# Refining a minibinder against a Halomonas PAS domain

The surface this binder covers is a stretch of β-sheet, rich in valines and tyrosines and bordered by loops, on a PAS domain-containing protein from Halomonas. The binder is a 63-residue miniprotein with three helices. All structures and binding effects described here are computed, and none is measured.

Target sequence: MLESLPNVAVQGYDRNRRVIYWNAESTRLYGYQAEEAAGRYLEELIIPETMQAQVIQDHTAWLRVGKVIPPGRLVLQEWRGHPVPVYSYHVMLDEFTKDPVMFCVDVRLDTIEAEQ

Starting binder: METRAERQERLYRAIVRKMKEYDPEFTAESGGKSLRELIRESIASGNPSIFEALAEAVREAFQ

Co-folded model of the target and the binder:
């Protein structure tokens, strides 16, 4: 019973936005294997170039002053650059310590709708 | 030292526990209300509350 939950992609990023956790659904959604994604920057893997500065700024503000990144609909990108529409929610663990971790919980929107 | 598989199992169990708290009709087994159904309902209604429950599961699994 260790199957990954369908449609729930979970990643963890360290304080420099480097990948430290990447589940099987994240591989299915974004196309990177966990070993391939490990240690790489969030903004280089799945964030479209036009969004990269904003994502870095938002993450930095969360770490510095606790300004939570709200959940919402985003259009991210997979390994070939194709758009991936998701609903994304963020969780900060060990906030205001030297080793905070931001977890992203992504649900692919078109897959949810298509399965009806 | 915890393996990748053990972390995934701990996350799975935390998700199941939180989803049962979120909606008592939820079941991880077939034949009941599934996680997919709960997510679909939340997205359709514009209510992100299931993602708050999923976030709590992540906190539980990775603290």
């Amino acid at each position: 019973m260790l199957e990954s939950l369908p449609n729930v992609a979970v990643q963890g990023y360290d304080r420099n936005r480097r990948v430290i956790y990447w589940n099987a659904e994240s591989t299915r959604l974004y196309g990177y294997q966990a070993e391939e994604a490990a240690g790489r920057y969030l903004e280089e893997l799945i964030i479209p170039e036009t969004m990269q500065a904003q994502v870095i700024q938002d993450h930095t503000a969360w770490l510095r002053v606790g300004k939570v990144i709200p959940p919402g609909r985003l259009v991210l990108q997979e390994w070939r650059g194709h758009p991936v529409p998701v609903y994304s929610y963020h969780v900060m663990l060990d906030e205001f310590t030297k080793d905070p971790v931001m977890f992203c919980v992504d649900v692919r929107l078109d897959t949810i709708e298509a399965e009806q | 030292m915890e393996t990748r598989a053990e972390r995934q199992e701990r996350l799975y169990r935390a998700i199941v526990r939180k989803m049962k708290e979120y909606d008592p009709e939820f079941t991880a087994e077939s034949g009941g209300k599934s996680l997919r159904e709960l997510i679909r309902e939340s997205i359709a209604s514009g209510n992100p509350s299931i993602f708050e429950a999923l976030a709590e599961a992540v906190r539980e699994a990775f603290q």

Each design makes one or more substitutions in the template, the best binder so far, and is compared with it. Substitutions always refer to the binder, and target residues are identified as such.

## F51I

Swapped into the template, F51I impairs predicted binding. In helix 3, F51 lies against target Y87, Y89 and V107, whereas the isoleucine variant cannot be placed reliably. A smaller, branched side chain probably fails to cover this aromatic patch as a flat ring does.

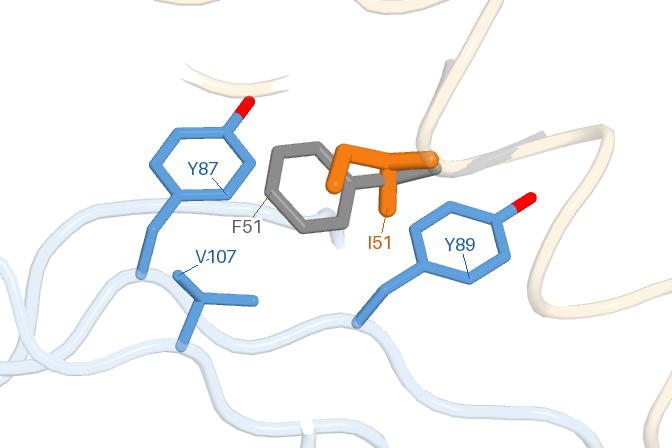
F51I beside target Y87, Y89 and V107, with the old side chain gray, the new one orange and the target blue. These views use one predicted model apiece and draw its polar contacts as dashes; the description keeps to bonds found in a majority of the models.

## R36Y and E52S

By the model's reckoning, the R36Y/E52S variant is a weaker binder than the template. R36 in helix 2 forms a salt bridge with target E115, and E52 in helix 3 touches target Y89. Both charges are removed, but the variant's position is too uncertain to show which change matters.

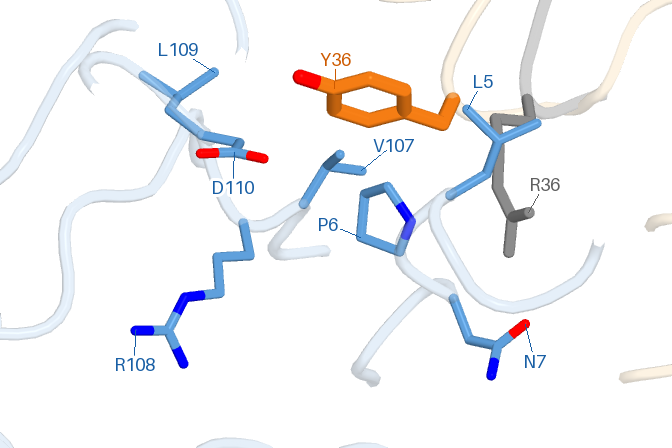
R36Y near target L5 to N7 and V107 to D110.

## Q8L, Y12W and F51L

In silico, affinity declines with Q8L, Y12W and F51L. In helix 1, Q8 only grazes target Y21, N23 and A24, while Y12 rests on target L5. No dependable complex emerges. Losing the F51 ring again is a plausible cause, though it is not isolated here.

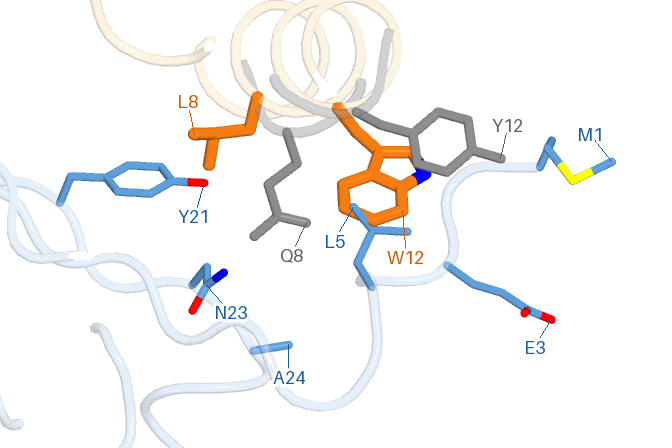
Q8L and Y12W, laid onto the template's pose, near target L5, Y21, N23 and A24.

## I43V

Introducing I43V leaves predicted binding about the same. This helix 2 position trades target L109 for target Y87, and binder A55 loses touch with target V91. The site seems to tolerate either branched hydrophobic residue, and the template keeps isoleucine.

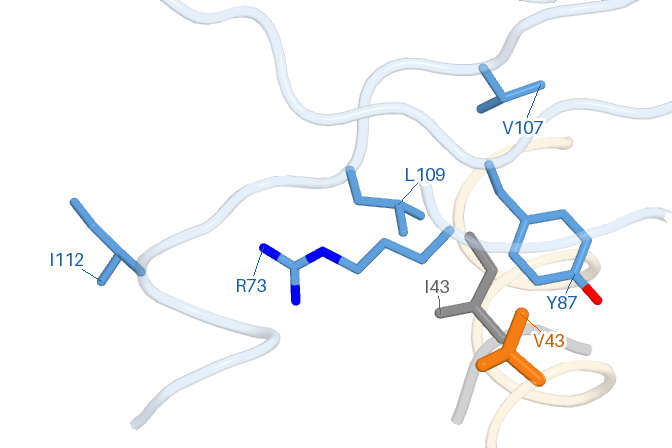
I43V among target R73, Y87, V107, L109 and I112.

## Q8D

The model rates Q8D a stronger binder than the template. Where glutamine barely reaches the target, aspartate hydrogen-bonds to target Y21 and sits against both Y21 and N23. A short carboxylate is a good acceptor with little flexibility to lose, which may explain the gain. Binder R40 also acquires a salt bridge with target E115, and R36 reaches target I112. Q8D joins the template.

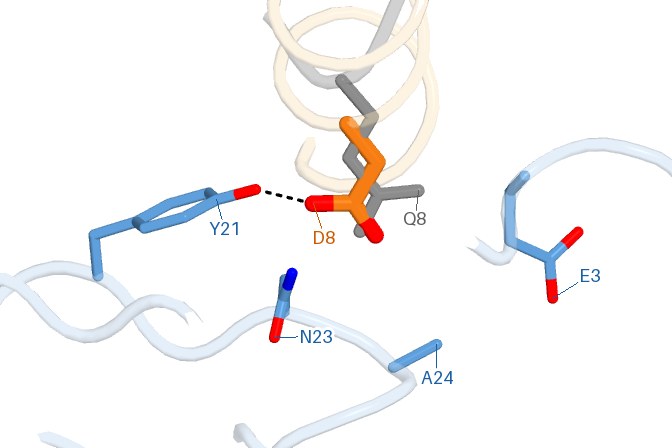
Q8D beside target E3, Y21, N23 and A24.

## Y12M and R40Y

Computed affinity falls with Y12M and R40Y. M12 keeps the contact with target L5. In helix 2, Y40 gives up arginine's contacts with target I112, E115 and Q116, instead touching target L109 and hydrogen-bonding to the backbone of R108 and D110. The binder shifts, and both R36 and position 40 lose their salt bridges to target E115. The new bonds may not repay that loss, although Y12M could also contribute.

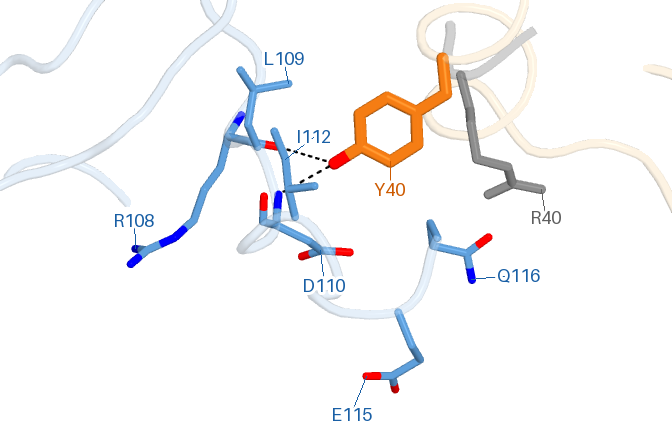
R40Y near target R108, L109, D110, I112, E115 and Q116.

## R7Y, V58L and R59V

Together, R7Y, V58L and R59V severely impair predicted binding. In the template, R7 in helix 1 leans on target Y21. In helix 3, V58 meets target F103, and R59 lies across target V91 and L93. The variant has no trustworthy placement, so contacts cannot apportion the damage.

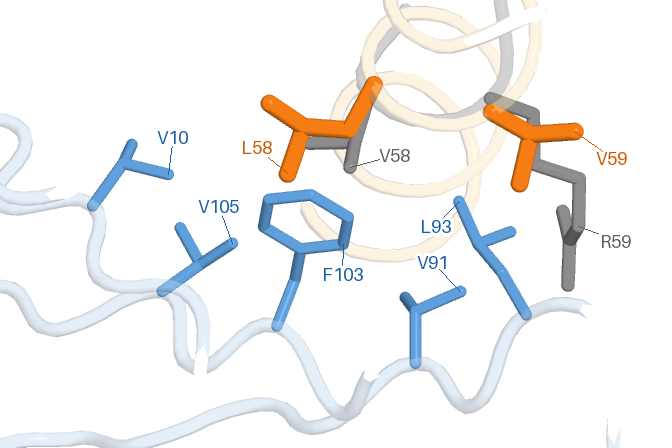
V58L and R59V facing target V10, V91, L93, F103 and V105.

## R36Q and V58I

By the model's reckoning, R36Q with V58I binds more strongly than the template. I58 keeps target F103 and extends to target V10, suggesting that its extra carbon fills spare hydrophobic space. Q36 leaves target I112 and E115 and just brushes target N7. Binder R40 also lets go of those residues and hydrogen-bonds to the backbone of target R108.

The E115 salt bridges thus appear dispensable in this arrangement. Neither substitution can take sole credit, and both carry forward.

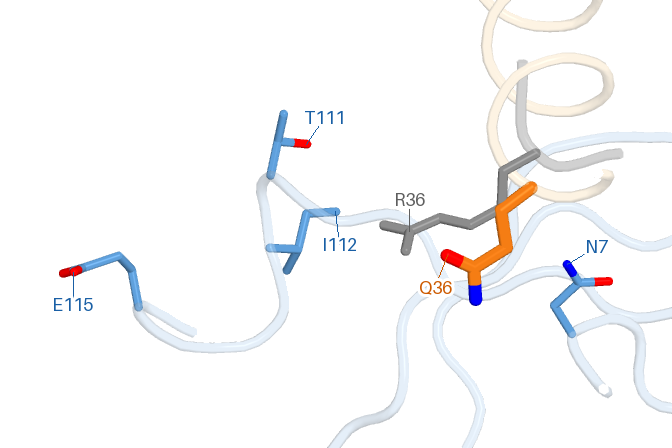
R36Q near target N7, T111, I112 and E115.

## I58L

In silico, I58L lowers affinity relative to the template. Leucine still meets target F103 but exchanges target V10 for V91. Binder R40 loses its backbone hydrogen bond, while I15 gains target L5. Since leucine and isoleucine are the same size, the position of the branch probably matters here. I58 stays.

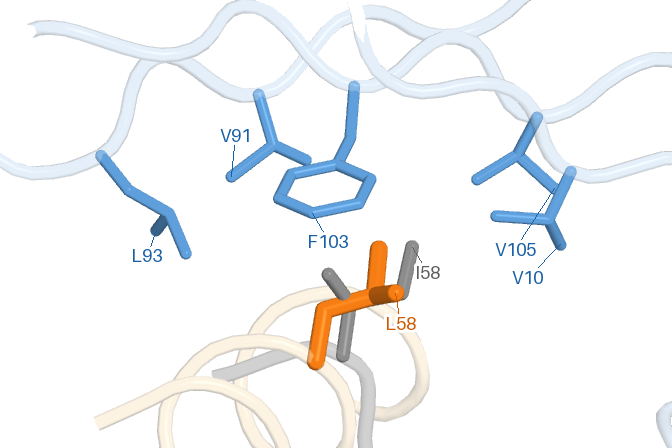
I58L facing target V10, V91, L93, F103 and V105.

## I39L

Swapped into the template, I39L boosts predicted binding. In helix 2, isoleucine touches target V107, whereas leucine spans target V8 and V107. Binder I43 now reaches target V107 too. Branching farther from the backbone seems to suit the gap between these valines, so the exchange that hurts at position 58 helps here. L39 enters the template.

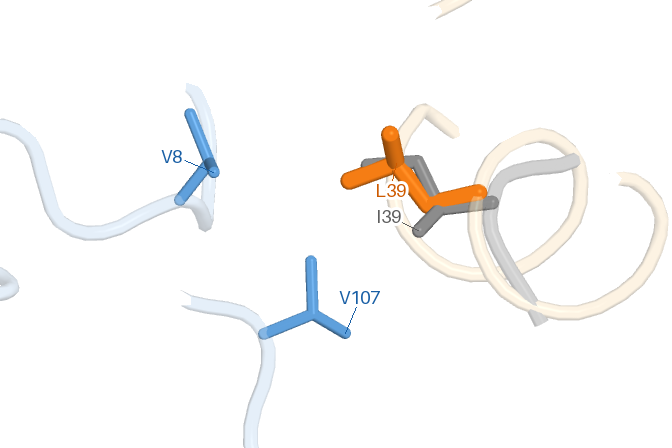
I39L with target V8 and V107.

## D8F and F51I

The model judges D8F with F51I a far weaker binder than the template. Phenylalanine cannot reproduce the hydrogen bond from D8 to target Y21, and isoleucine again removes the ring at position 51. The predicted arrangement is unreliable. F51I is already unfavorable alone, so the separate cost of D8F is unknown.

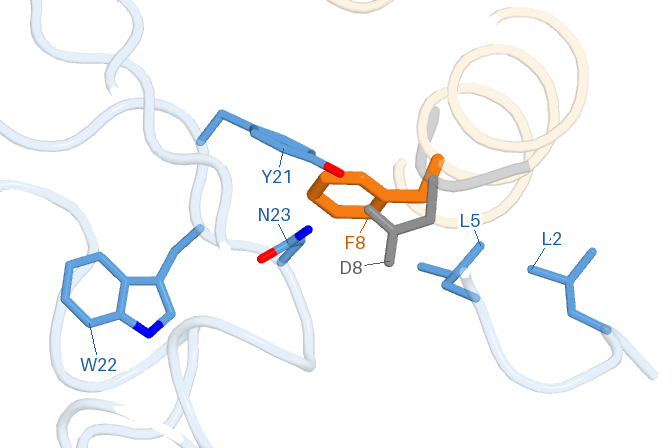
D8F, laid onto the template's pose, near target L2, L5, Y21, W22 and N23.

## F51Y

Computed affinity drops sharply with F51Y. Tyrosine retains target Y87 and Y89 but touches P71 in place of V107. Binder I43 also loses target V107, and new contacts from I58 to target V91 and L93 do not compensate. The added hydroxyl probably fits poorly in this hydrophobic patch and displaces the ring. Aromatic character alone appears insufficient.

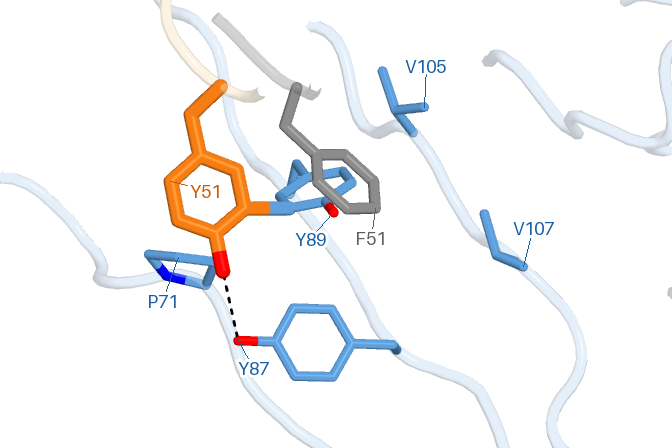
F51Y among target P71, Y87, Y89, V105 and V107.

## R4E

Introducing R4E makes little difference to predicted binding. Near the start of helix 1, arginine touches target A34, while glutamate only skims target I20, Y21 and W22. Tolerance of a charge reversal suggests that this edge position contributes little. The template keeps R4.

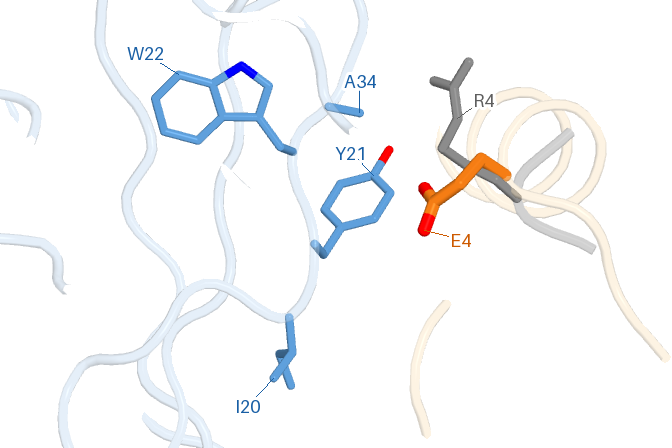
R4E near target I20, Y21, W22 and A34.

## Q36W, F51W and R59G

By the model's reckoning, the Q36W/F51W/R59G variant binds far more weakly than the template. W36 reaches target V107 but lacks the hydrogen bond that Q36 by now makes to the backbone of target N7. W51 keeps the partners of F51 and adds target V105, while G59 all but loses target L93. Binder Y12, R40 and I43 lose contacts as well.

The bulky tryptophans may pry the surfaces apart, and glycine may destabilize helix 3, but these effects cannot be separated.

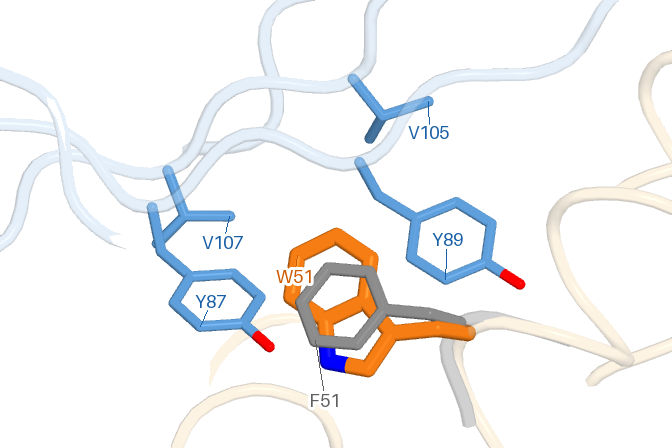
F51W against target Y87, Y89, V105 and V107.

## R4E, R7M and I50V

In silico, affinity improves with R4E, R7M and I50V. E4 now holds target A34, touches target Y21 and hydrogen-bonds to the backbone of target W22. M7 replaces arginine against target Y21, offering the ring an uncharged, flexible partner. Position 50 in helix 3 has no lasting target contact before or after, and binder R59 gains target V91.

Because R4E alone is neutral, the gain presumably requires at least one of its companions. All three join the template.

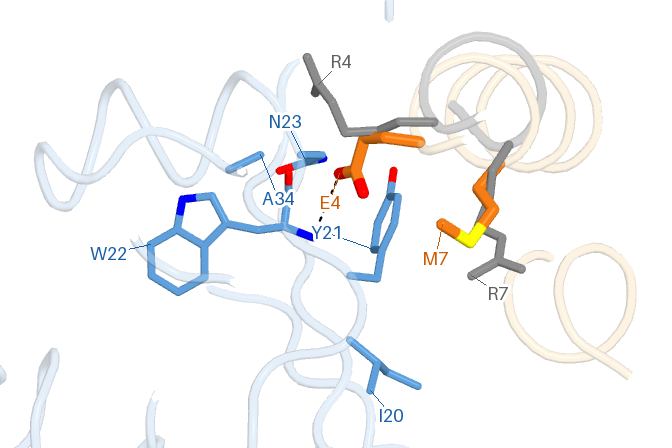
R4E and R7M near target I20, Y21, W22, N23 and A34.

## N47D

Swapped into the template, N47D does not appreciably alter predicted binding. Neither side chain at this loop position engages the target consistently, so the added charge likely goes unfelt. N47 stays.

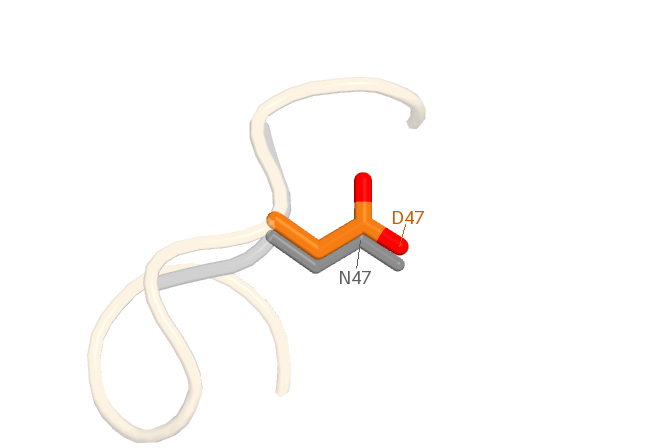
N47D, with no target residue close enough to be drawn.

## F51Q

The model rates F51Q a far weaker binder than the template. F51 at this stage touches target Y87, Y89, V105 and V107, and without it the binder finds no well-defined position. A flexible, polar amide is probably a poor replacement for a ring in such nonpolar surroundings.

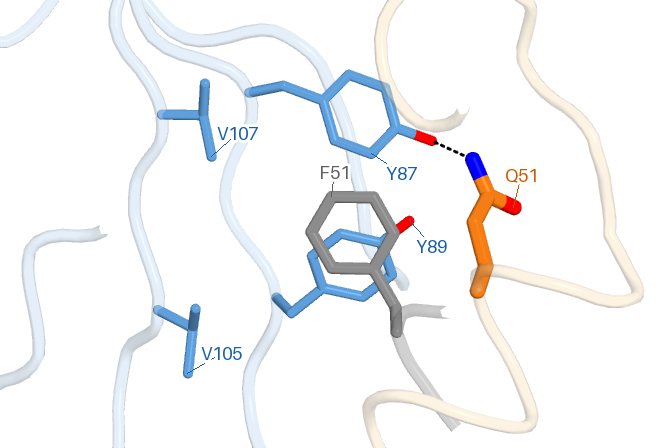
F51Q facing target Y87, Y89, V105 and V107.

## A28N

Computed affinity with A28N is on par with the template. Alanine at this loop position scarcely reaches target L5, and asparagine makes no persistent contact, so there seems little to lose. A28 stays.

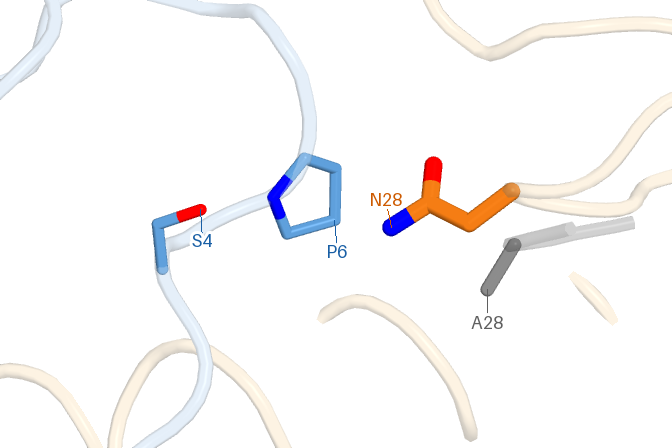
A28N near target S4 and P6.

## E4M

Introducing E4M leaves predicted binding essentially unchanged. Methionine keeps target Y21 but loses target A34 and the hydrogen bond to W22. Meanwhile, contact with target P6 passes from binder Y12 to L11. The hydrogen bond therefore looks optional, and the template retains E4.

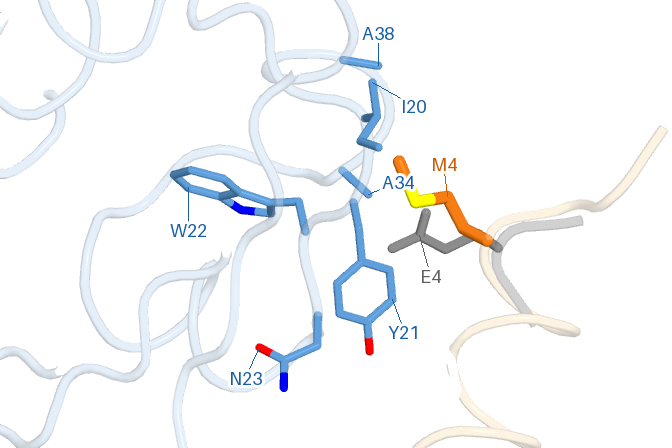
E4M near target I20 to N23, A34 and A38.

## What this target wants from a binder

The best design carries R4E, R7M, Q8D, R36Q, I39L, I50V and V58I. It is predicted to bind far better than the starting binder, with a confidently modelled interface.

Final binder: METEAEMDERLYRAIVRKMKEYDPEFTAESGGKSLQELLRESIASGNPSVFEALAEAIREAFQ

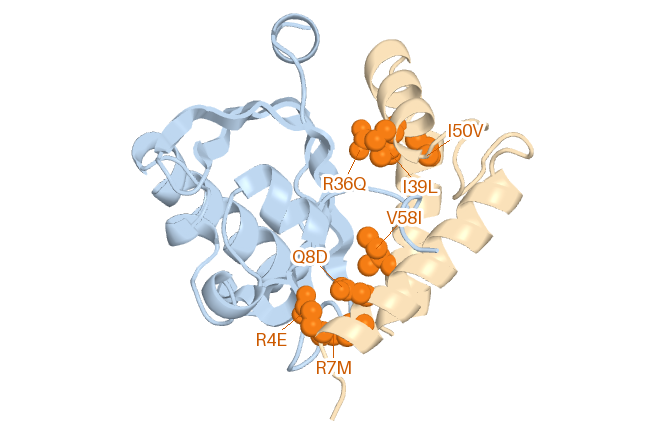
The final complex, with the target pale blue, the binder pale orange and side chains that differ from the start shown as orange spheres.

The predictions favor a closely fitted hydrophobic center. Phenylalanine at binder position 51 covers target Y87, Y89, V105 and V107, and every design that replaces it fares worse. Leucine is preferred at 39, between target V8 and V107, and isoleucine at 58, against target F103. Position 43 accepts isoleucine or valine.

Around that center, the predictions favor aspartate at 8, hydrogen-bonded to target Y21, a ring that binder M7, L11 and F62 also touch. Q36 and R40 bond to the target's backbone at N7 and R108, and R40 pairs with target E113, although their individual contributions are not isolated. Positions 4, 28 and 47 tolerate the alternatives tried.

The predictions argue against a polar group or a smaller aliphatic residue at 51, and against treating leucine and isoleucine as interchangeable. They also counsel caution with new aromatic residues at 7, 8, 36 and 40 and with shortening R59, all of which appear only in unfavorable combinations.